# Nanobody contacts with a periplasmic mercury ion-binding protein

A protein surface rich in glycine and proline gives a binder few side chains to grip. It offers small nonpolar rings and exposed backbone, whose polar groups must give up water when they are covered. The site considered here, on the periplasmic mercury ion-binding protein of Pseudomonadota, is such a surface, with charged residues at its edges. All structures and outcomes below are predictions from modelling, and none has been checked by experiment.

Target sequence: MNKLFAYLALAAVVAPVWAATQTVTLVVPGMTCAACPITVKKALSKIEGVSKVDVGFEKREAVVTFDNTKTSAEKLTKATEDAGYPSSVKQ

Starting nanobody: QLQLVESGGGLVQAGGSLRLSCTASGSYSNIGWFRQGPGKEREFVAYINVSNGNTYYADSVKGRFTISRDNAKNTLYLQMNSLKSEDTAVYYCAASYLLGGVHRVVWGKGTRVTVSS

Computed backbone of the complex, before any changes:
């Protein structure tokens, strides 16, 4: 309960492991063809740190699971855009 | 190369209306609007597929915004009604097209919409 114990407790607080793995949903409105999901999935899956990509053609969405210490939502949207599919993170 | 030029942005009172335009210099397969508010991430607004005319809207704008095209003028419109302060953003037109078998995206420079309360 003194300051020494408080300092030790703060020093032992490490970011949870689940904070390194994150899932986001991208809205990818240009997926209007049967082959479009394949291209989007390939673009996302090749990014270092991406572990899972589920593409929903009917909703025009991509659910991406990734290591947030290796990549970011901004890199995901850039990757789909570079493949011809502008996107944004679904709020 | 395909170029997009937006216009129609400005200052408007909450509850008011504006119509944005985006004139394209060439052909595309999909076109639509994204926006970026102050200190916010870019977000999807509305999209239209050229071949079938299907439209798609973000939930935040459904019932208030309408996307349409004038094919003769090669111009995309966004009719924005019942504007709210949260609609304040730079609005960007974006189009997808093929160049030499490669999918590409082009963006306009944006047009600013400010909704005052």
């Amino acid at each position: 309960m003194n300051k020494l114990f408080a300092y030790l407790a703060l020093a032992a607080v490490v970011a949870p492991v689940w904070a390194a793995t994150q899932t986001v949903t991208l809205v990818v409105p240009g997926m209007t063809c049967a082959a479009c999901p394949i291209t989007v999935k390939k673009a996302l899956s090749k990014i270092e740190g991406v572990s899972k990509v589920d593409v929903g053609f009917e909703k025009r969405e991509a659910v991406v699971t990734f290591d947030n210490t290796k990549t970011s939502a901004e890199k995901l949207t850039k990757a789909t855009e570079d493949a011809g599919y502008p996107s944004s993170v679904k709020q | 190369q395909l170029q997009l030029v937006e216009s129609g942005g400005g200052l408007v009172q909450a509850g008011g209306s504006l119509r944005l335009s985006c004139t394209a210099s060439g052909s595309y397969s999909n076109i639509g609007w994204f926006r970026q508010g102050p200190g916010k991430e870019r977000e999807f607004v509305a999209y239209i597929n050229v071949s079938n005319g299907n439209t798609y809207y973000a939930d935040s704008v459904k019932g208030r915004f309408t996307i349409s095209r004038d094919n003769a003028k090669n111009t995309l419109y966004l009719q924005m009604n019942s504007l709210k302060s949260e609609d304040t953003a730079v609005y960007y037109c974006a189009a997808s097209y093929l160049l030499g078998g490669v999918h590409r995206v082009v963006w306009g420079k944006g047009t600013r919409v400010t909704v005052s309360s």

Residues are numbered sequentially along each chain, not by an antibody scheme. The site centres on two target loops, one carrying Pro29, Gly30 and Thr32, the other running from Gly84 to Val89.

In the starting design, the binder's Phe34 bridges these loops, while its Phe44 and Tyr47 rest against target Pro29 and its Val105 and Trp107 against target Pro86. At the edges, binder Arg42 forms a salt bridge with target Glu81, and binder Tyr56 lies against target Arg60. Each step edits the running best and is compared with it.

## CDR1 and CDR2

Step 1 is N30W, and predicted affinity falls. The binder's Asn30, in CDR1, only grazes target Gly30 and Thr32, whereas tryptophan presses against both and reaches Pro86. Binder His103 also gains contact with target Tyr85. However, binder Phe34 leaves target Ser88, binder Tyr47 leaves target Gly30, and binder Asn49 loses its hydrogen bond to target Thr32. The large ring seems to make its contacts at its neighbours' expense, and the starting design stays.

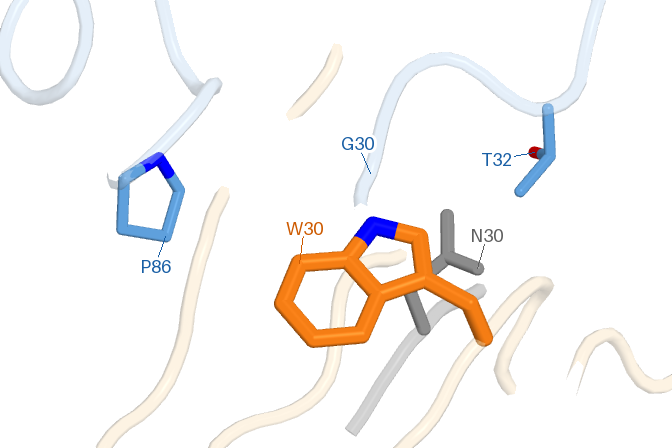
N30W beside target Gly30, Thr32 and Pro86, with the old side chain in gray, the new one in orange and target residues in blue. These views use one predicted model apiece and draw its polar contacts as dashes; some don't hold up in repeat predictions, and the text doesn't count them.

Step 2 is V50A, and predicted affinity rises. Neither valine nor alanine at this CDR2 position keeps a steady contact with the target, so the contacts do not explain the gain. A smaller, unbranched side chain may let the loop settle more easily. V50A is carried forward.

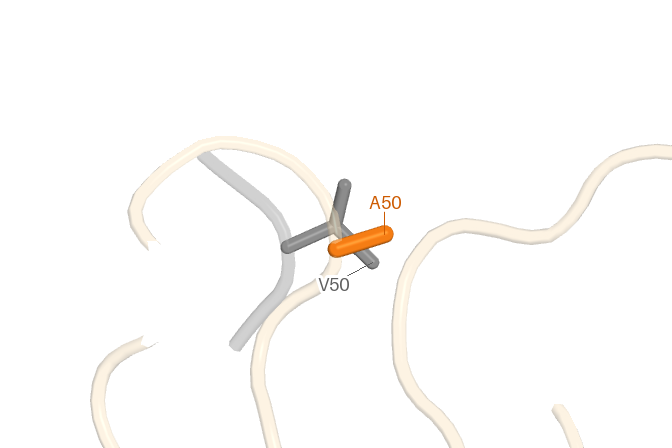
V50A, with no target residue near enough to be drawn.

## CDR3 beside target Gly84

With R104S in step 3, predicted affinity falls. The binder's Arg104 has only glancing contact with target Gly84, and the same is true of serine. The edit removes a long side chain and a positive charge, but no lost contact accounts for the result. Arg104 stays.

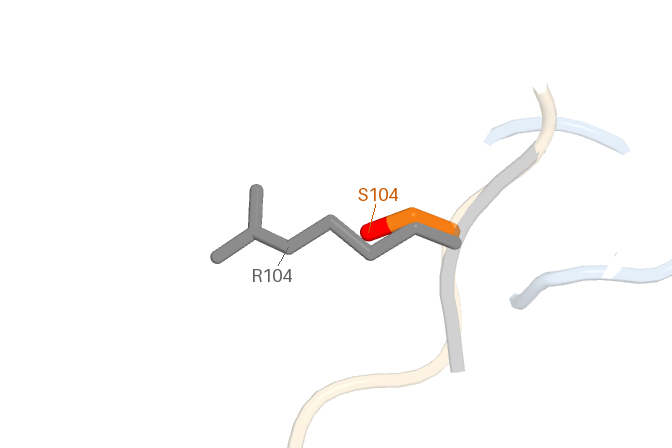
R104S, with no target residue within drawing distance.

Step 4 tries R104Q, and predicted affinity falls sharply. Glutamine retains much of arginine's length without the charge, yet the variant cannot be placed reliably on the target. Since arginine only skims target Gly84, any role it has is probably indirect, perhaps in shaping CDR3. The edit is dropped.

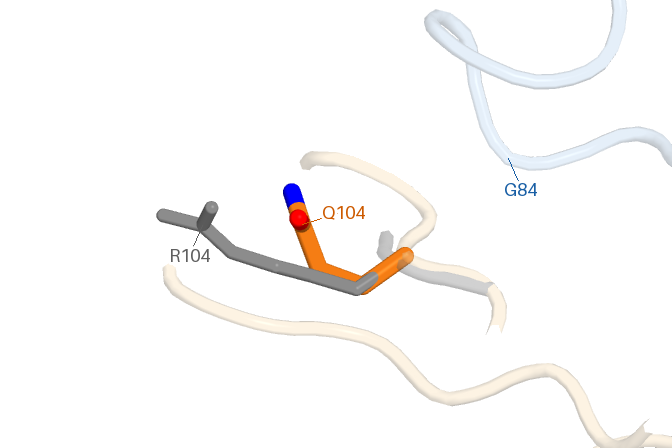
R104Q laid onto the earlier design's pose, beside target Gly84.

## The edge at target Lys59 and Arg60

Step 5 brings Y56E and a large fall in predicted affinity. In the running best, binder Tyr56 lies against target Pro29 and Arg60 and hydrogen-bonds to the backbone of target Lys59. Glutamate might look a natural partner for this basic edge, but the variant has no dependable pose. The likely reading is that an opposite charge cannot replace the ring's packing and reach, and tyrosine is retained.

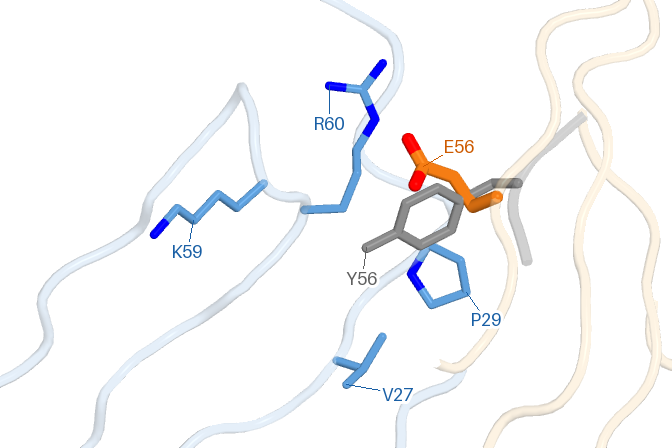
Y56E with target Val27, Pro29, Lys59 and Arg60.

## CDR3 between the target loops

Step 6 combines S96R/H103R, and predicted affinity rises. Binder Ser96 only brushes target Gly84 in the running best, while Arg96 lies against target Gly84 and Tyr85 and hydrogen-bonds to the backbone of Gly30. Binder His103 lightly touches target Ala83 and Gly84, and Arg103 extends that loose contact to target Thr39, Asp82 and Tyr85. Arginine's long reach and hydrogen-bond donors suit exposed backbone, though this step cannot show which edit helps. Both join V50A in the running best.

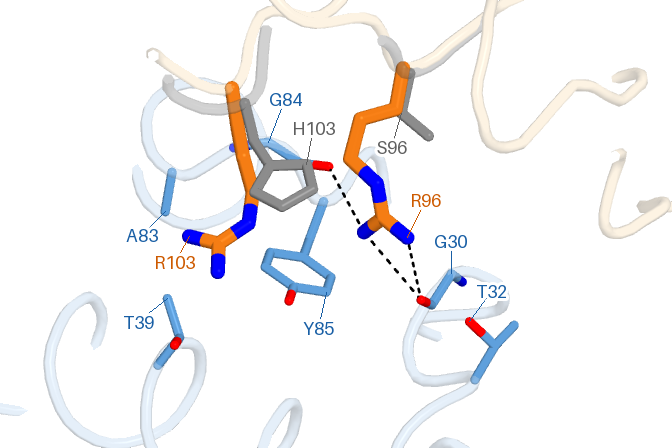
S96R/H103R among target Gly30, Thr32, Thr39, Ala83, Gly84 and Tyr85.

In step 7 the edit is R96A, and predicted affinity rises. Alanine gives up the packing and hydrogen bond of binder Arg96, keeping only a faint contact with target Gly84. Meanwhile binder Arg103 gains a hydrogen bond to the backbone of target Gly84, and binder Val105 comes to rest on target Tyr85. The two arginines may have been competing for the same patch, so that a small residue at 96 lets its neighbours fit better. The running best is now V50A/S96A/H103R relative to the start.

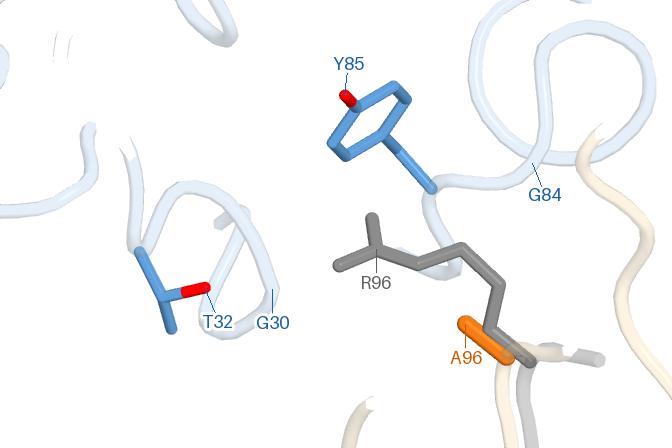
R96A with target Gly30, Thr32, Gly84 and Tyr85.

R104H, in step 8, leaves predicted affinity about level. Histidine skims target Gly84 just as arginine does. It is mostly neutral near physiological pH, so lost charge alone is a poor explanation for the serine and glutamine results. The contacts do not explain this position's preferences, and the running best keeps Arg104.

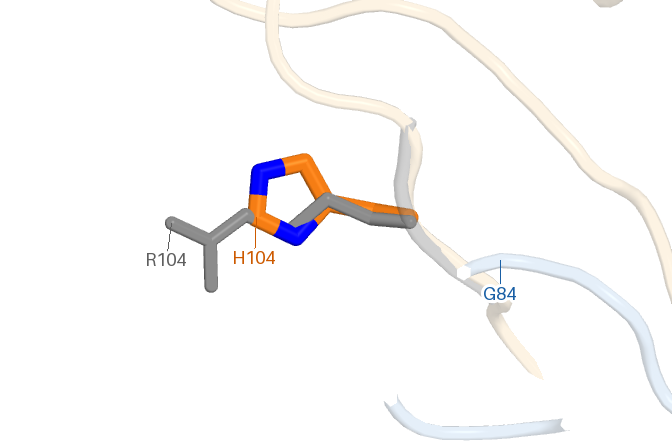
R104H next to target Gly84.

## Around target Pro29, Gly30 and Tyr85

Step 9 pairs Y56W/R103N, and predicted affinity falls. Binder Trp56 lies against target Lys59 and Arg60 but lacks tyrosine's backbone hydrogen bond and its contact with target Pro29. In the running best, binder Arg103 hydrogen-bonds to the backbones of target Gly30 and Gly84 and rests on Gly84 and Tyr85. The shorter asparagine only grazes target Asp82, Ala83 and Gly84, and binder Val105 loses target Tyr85.

New contacts from binder Tyr47 to target Pro86 and from binder Asn49, by hydrogen bond, to target Thr32 do not make up the difference. Either edit could be responsible, and neither is kept.

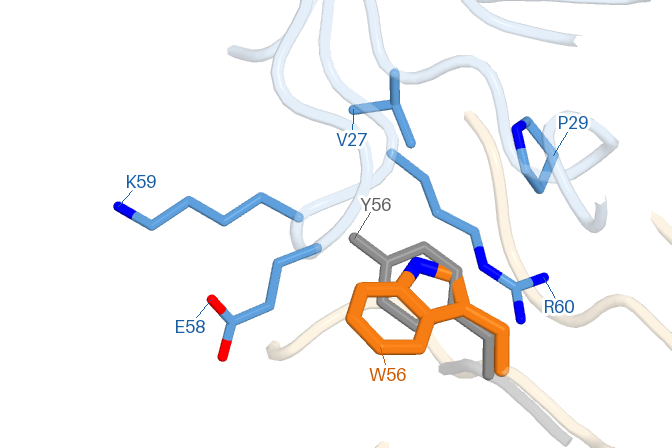
Y56W with target Val27, Pro29, Glu58, Lys59 and Arg60.

With Y47K in step 10, predicted affinity falls steeply. Binder Tyr47 covers target Pro29 and Gly30, and with lysine in its place the complex has no reliable arrangement. An aromatic face suits a proline ring and flat backbone, whereas lysine probably brings a charge that is costly to bury there. Tyr47 remains.

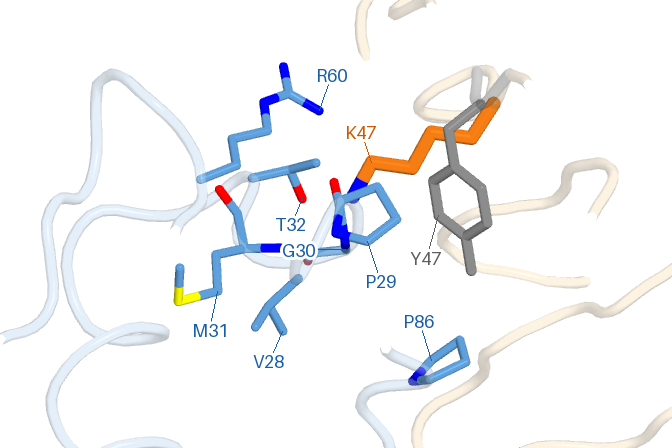
Y47K laid onto the earlier design's pose, with target Val28 through Thr32, Arg60 and Pro86.

Step 11 tests R103V, and predicted affinity falls a long way. Valine touches target Gly84, but its side chain cannot make arginine's hydrogen bonds and does not reach target Tyr85. Binder Val105 also loses that tyrosine, and binder Asn49 exchanges packing for a hydrogen bond at target Thr32. A short nonpolar residue appears unable to link the two target loops, and the edit is set aside.

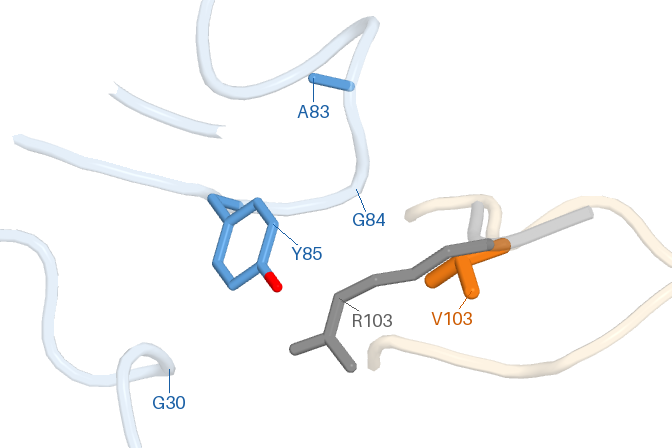
R103V with target Gly30, Ala83, Gly84 and Tyr85.

Step 12 applies N30W to the current running best, and predicted affinity falls sharply. Binder Asn30 now hydrogen-bonds to the backbone of target Gly30, and tryptophan replaces that bond with packing against target Gly30 and Pro86. The binder's Phe34, Tyr47 and Tyr56 lose contact with target Ser88, Gly30 and Pro29, respectively. Tyr47 gains a hydrogen bond to the backbone of target Pro29, but binder Glu41 comes near the like charge of target Glu74. The penalty may exceed that of step 1 because asparagine now has a bond to lose. Asn30 stays.

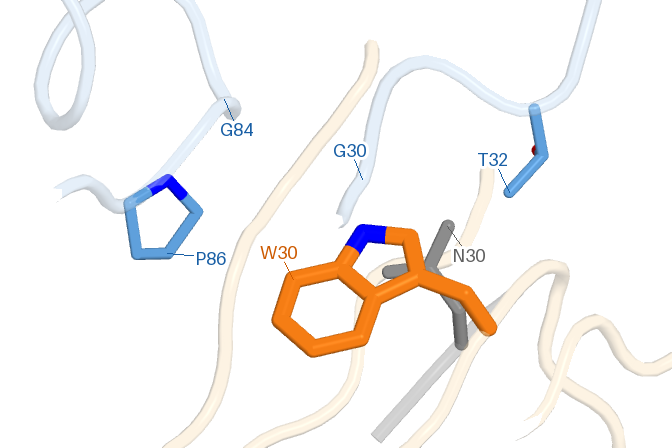
N30W with target Gly30, Thr32, Gly84 and Pro86.

Step 13 joins Y47L/R103K, with little change in predicted affinity. Binder Leu47 keeps contact with target Pro29 but not Gly30. Binder Lys103 still lies along target Gly84 and Tyr85, and hydrogen-bonds to Tyr85 instead of the glycine backbones. The binder's Asn30 and Asn49 gain hydrogen bonds to target Thr32, while its Tyr56 gains contact with that threonine and loses target Pro29 and the bond to Lys59.

Each edit preserves a broad character, nonpolar at 47 and long and basic at 103, which may be why the pair is tolerated. One could also be offsetting the other. The running best is unchanged.

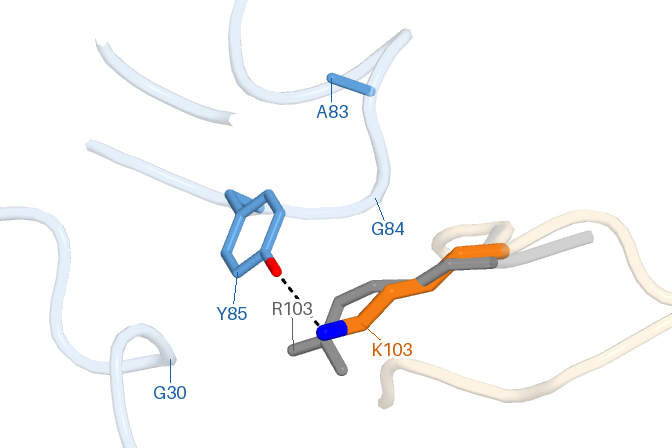
R103K with target Gly30, Ala83, Gly84 and Tyr85.

In step 14, R103H restores the starting residue, and predicted affinity falls. Histidine only brushes target Asp82, Ala83 and Gly84, without arginine's backbone hydrogen bonds. As in step 9, binder Val105 loses target Tyr85, while binder Tyr47 gains target Pro86 and binder Asn49 bonds to target Thr32. This step isolates position 103 and shows that arginine is favored over histidine when Ala96 is present, probably because it spans both target loops. Arg103 is retained.

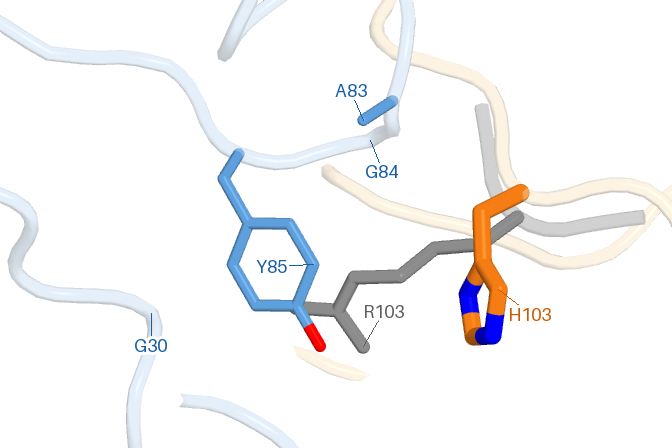
R103H beside target Gly30, Ala83, Gly84 and Tyr85.

## The loop at target Gly30 and Thr32

N30L is step 15, and predicted affinity falls markedly. Leucine rests on target Gly30 but cannot reproduce asparagine's hydrogen bond to its backbone. Binder Asn49 also loses its packing against target Thr32, as does binder Val105 against target Tyr85. Leucine is much nearer to asparagine in size than tryptophan is, which suggests that the polar amide matters and bulk is not the only problem. The edit is dropped.

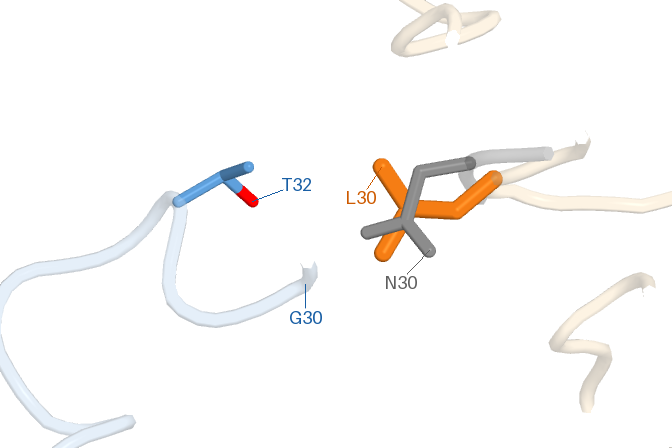
N30L with target Gly30 and Thr32.

Step 16 makes N49G, and predicted affinity holds roughly steady. Binder Asn49 leans on target Thr32, whereas glycine has no lasting contact with the target. That packing apparently contributes little, in keeping with earlier steps where a hydrogen bond from Asn49 appears without any overall gain. The running best keeps asparagine.

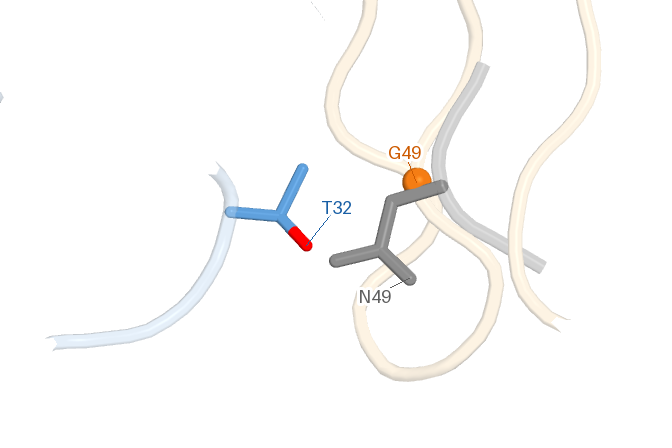
N49G next to target Thr32.

## The patch from target Glu81 to Pro86

With V105N in step 17, predicted affinity falls steeply. Binder Val105 fits against target Glu81, Gly84, Tyr85 and Pro86. Asparagine hydrogen-bonds to the backbone of Glu81 but keeps only the packing with Pro86, and elsewhere binder Tyr56 gains target Val27. The new bond seems a poor exchange for a close nonpolar fit, particularly as an amide must shed water to sit here. Valine stays.

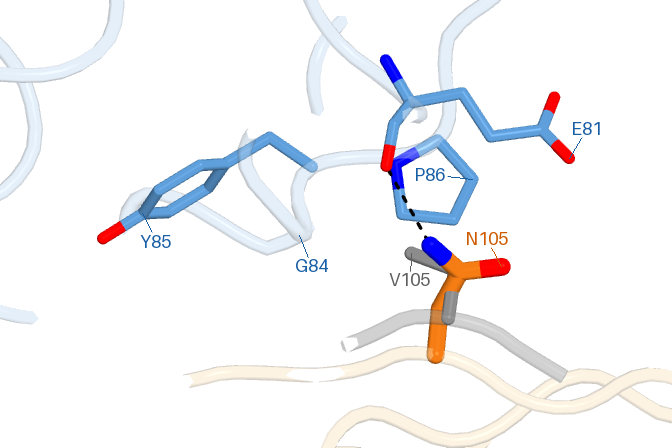
V105N with target Glu81, Gly84, Tyr85 and Pro86.

Step 18 is V105I, and predicted affinity falls. Isoleucine retains target Gly84 and Pro86 but loses Glu81 and Tyr85. Binder Phe34 also leaves target Ser88, although binder Asn30 gains a hydrogen bond to target Thr32 and binder Tyr56 reaches target Val27. Staying nonpolar costs less than the change to asparagine, but even one added carbon seems enough to shift the fit. The edit is not kept.

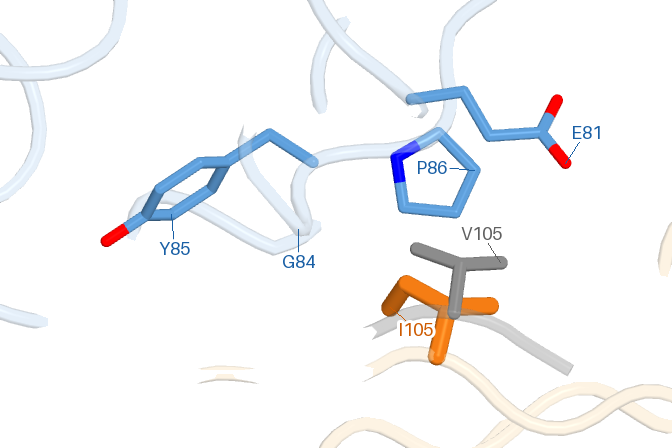
V105I beside target Glu81, Gly84, Tyr85 and Pro86.

## The whole interface

The overall best is the design from step 7, V50A/S96A/H103R, whose predicted affinity is far above that of the start. Its interface is modelled with confidence.

Final nanobody: QLQLVESGGGLVQAGGSLRLSCTASGSYSNIGWFRQGPGKEREFVAYINASNGNTYYADSVKGRFTISRDNAKNTLYLQMNSLKSEDTAVYYCAAAYLLGGVRRVVWGKGTRVTVSS

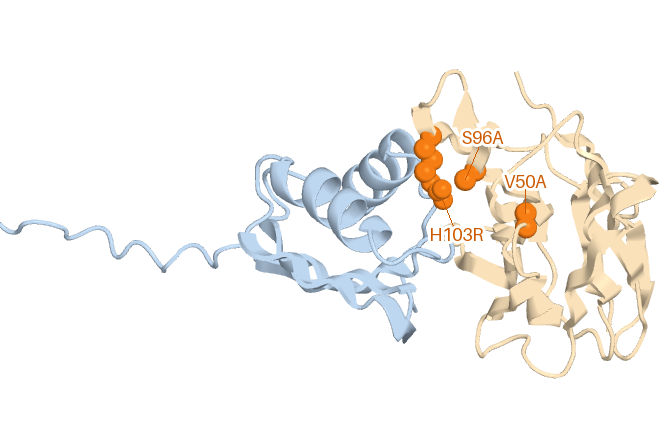
The final complex, with the target in pale blue, the binder in pale orange and the side chains that differ from the start as orange spheres.

The predictions favor a binder that covers the target's prolines with nonpolar side chains and offers hydrogen bonds to the glycine backbone beside them. The binder's Phe34, Phe44 and Trp107 supply much of that cover, and its Arg42 pairs with target Glu81, although no step edits these positions.

Among the edited binder positions, the predictions favor tyrosine at 56, valine at 105 and tyrosine at 47, where leucine is tolerated in the company of Lys103. For the target's backbone, they favor asparagine at binder position 30 and a long basic residue at 103, with arginine the best supported. Alanine is preferred to valine at 50 and to arginine at 96. Position 104 accepts arginine or histidine, and the side chain at 49 appears dispensable.

The same predictions argue against leucine or tryptophan at 30, lysine at 47, glutamate at 56, valine or histidine at 103, serine or glutamine at 104, and a polar or larger replacement for Val105.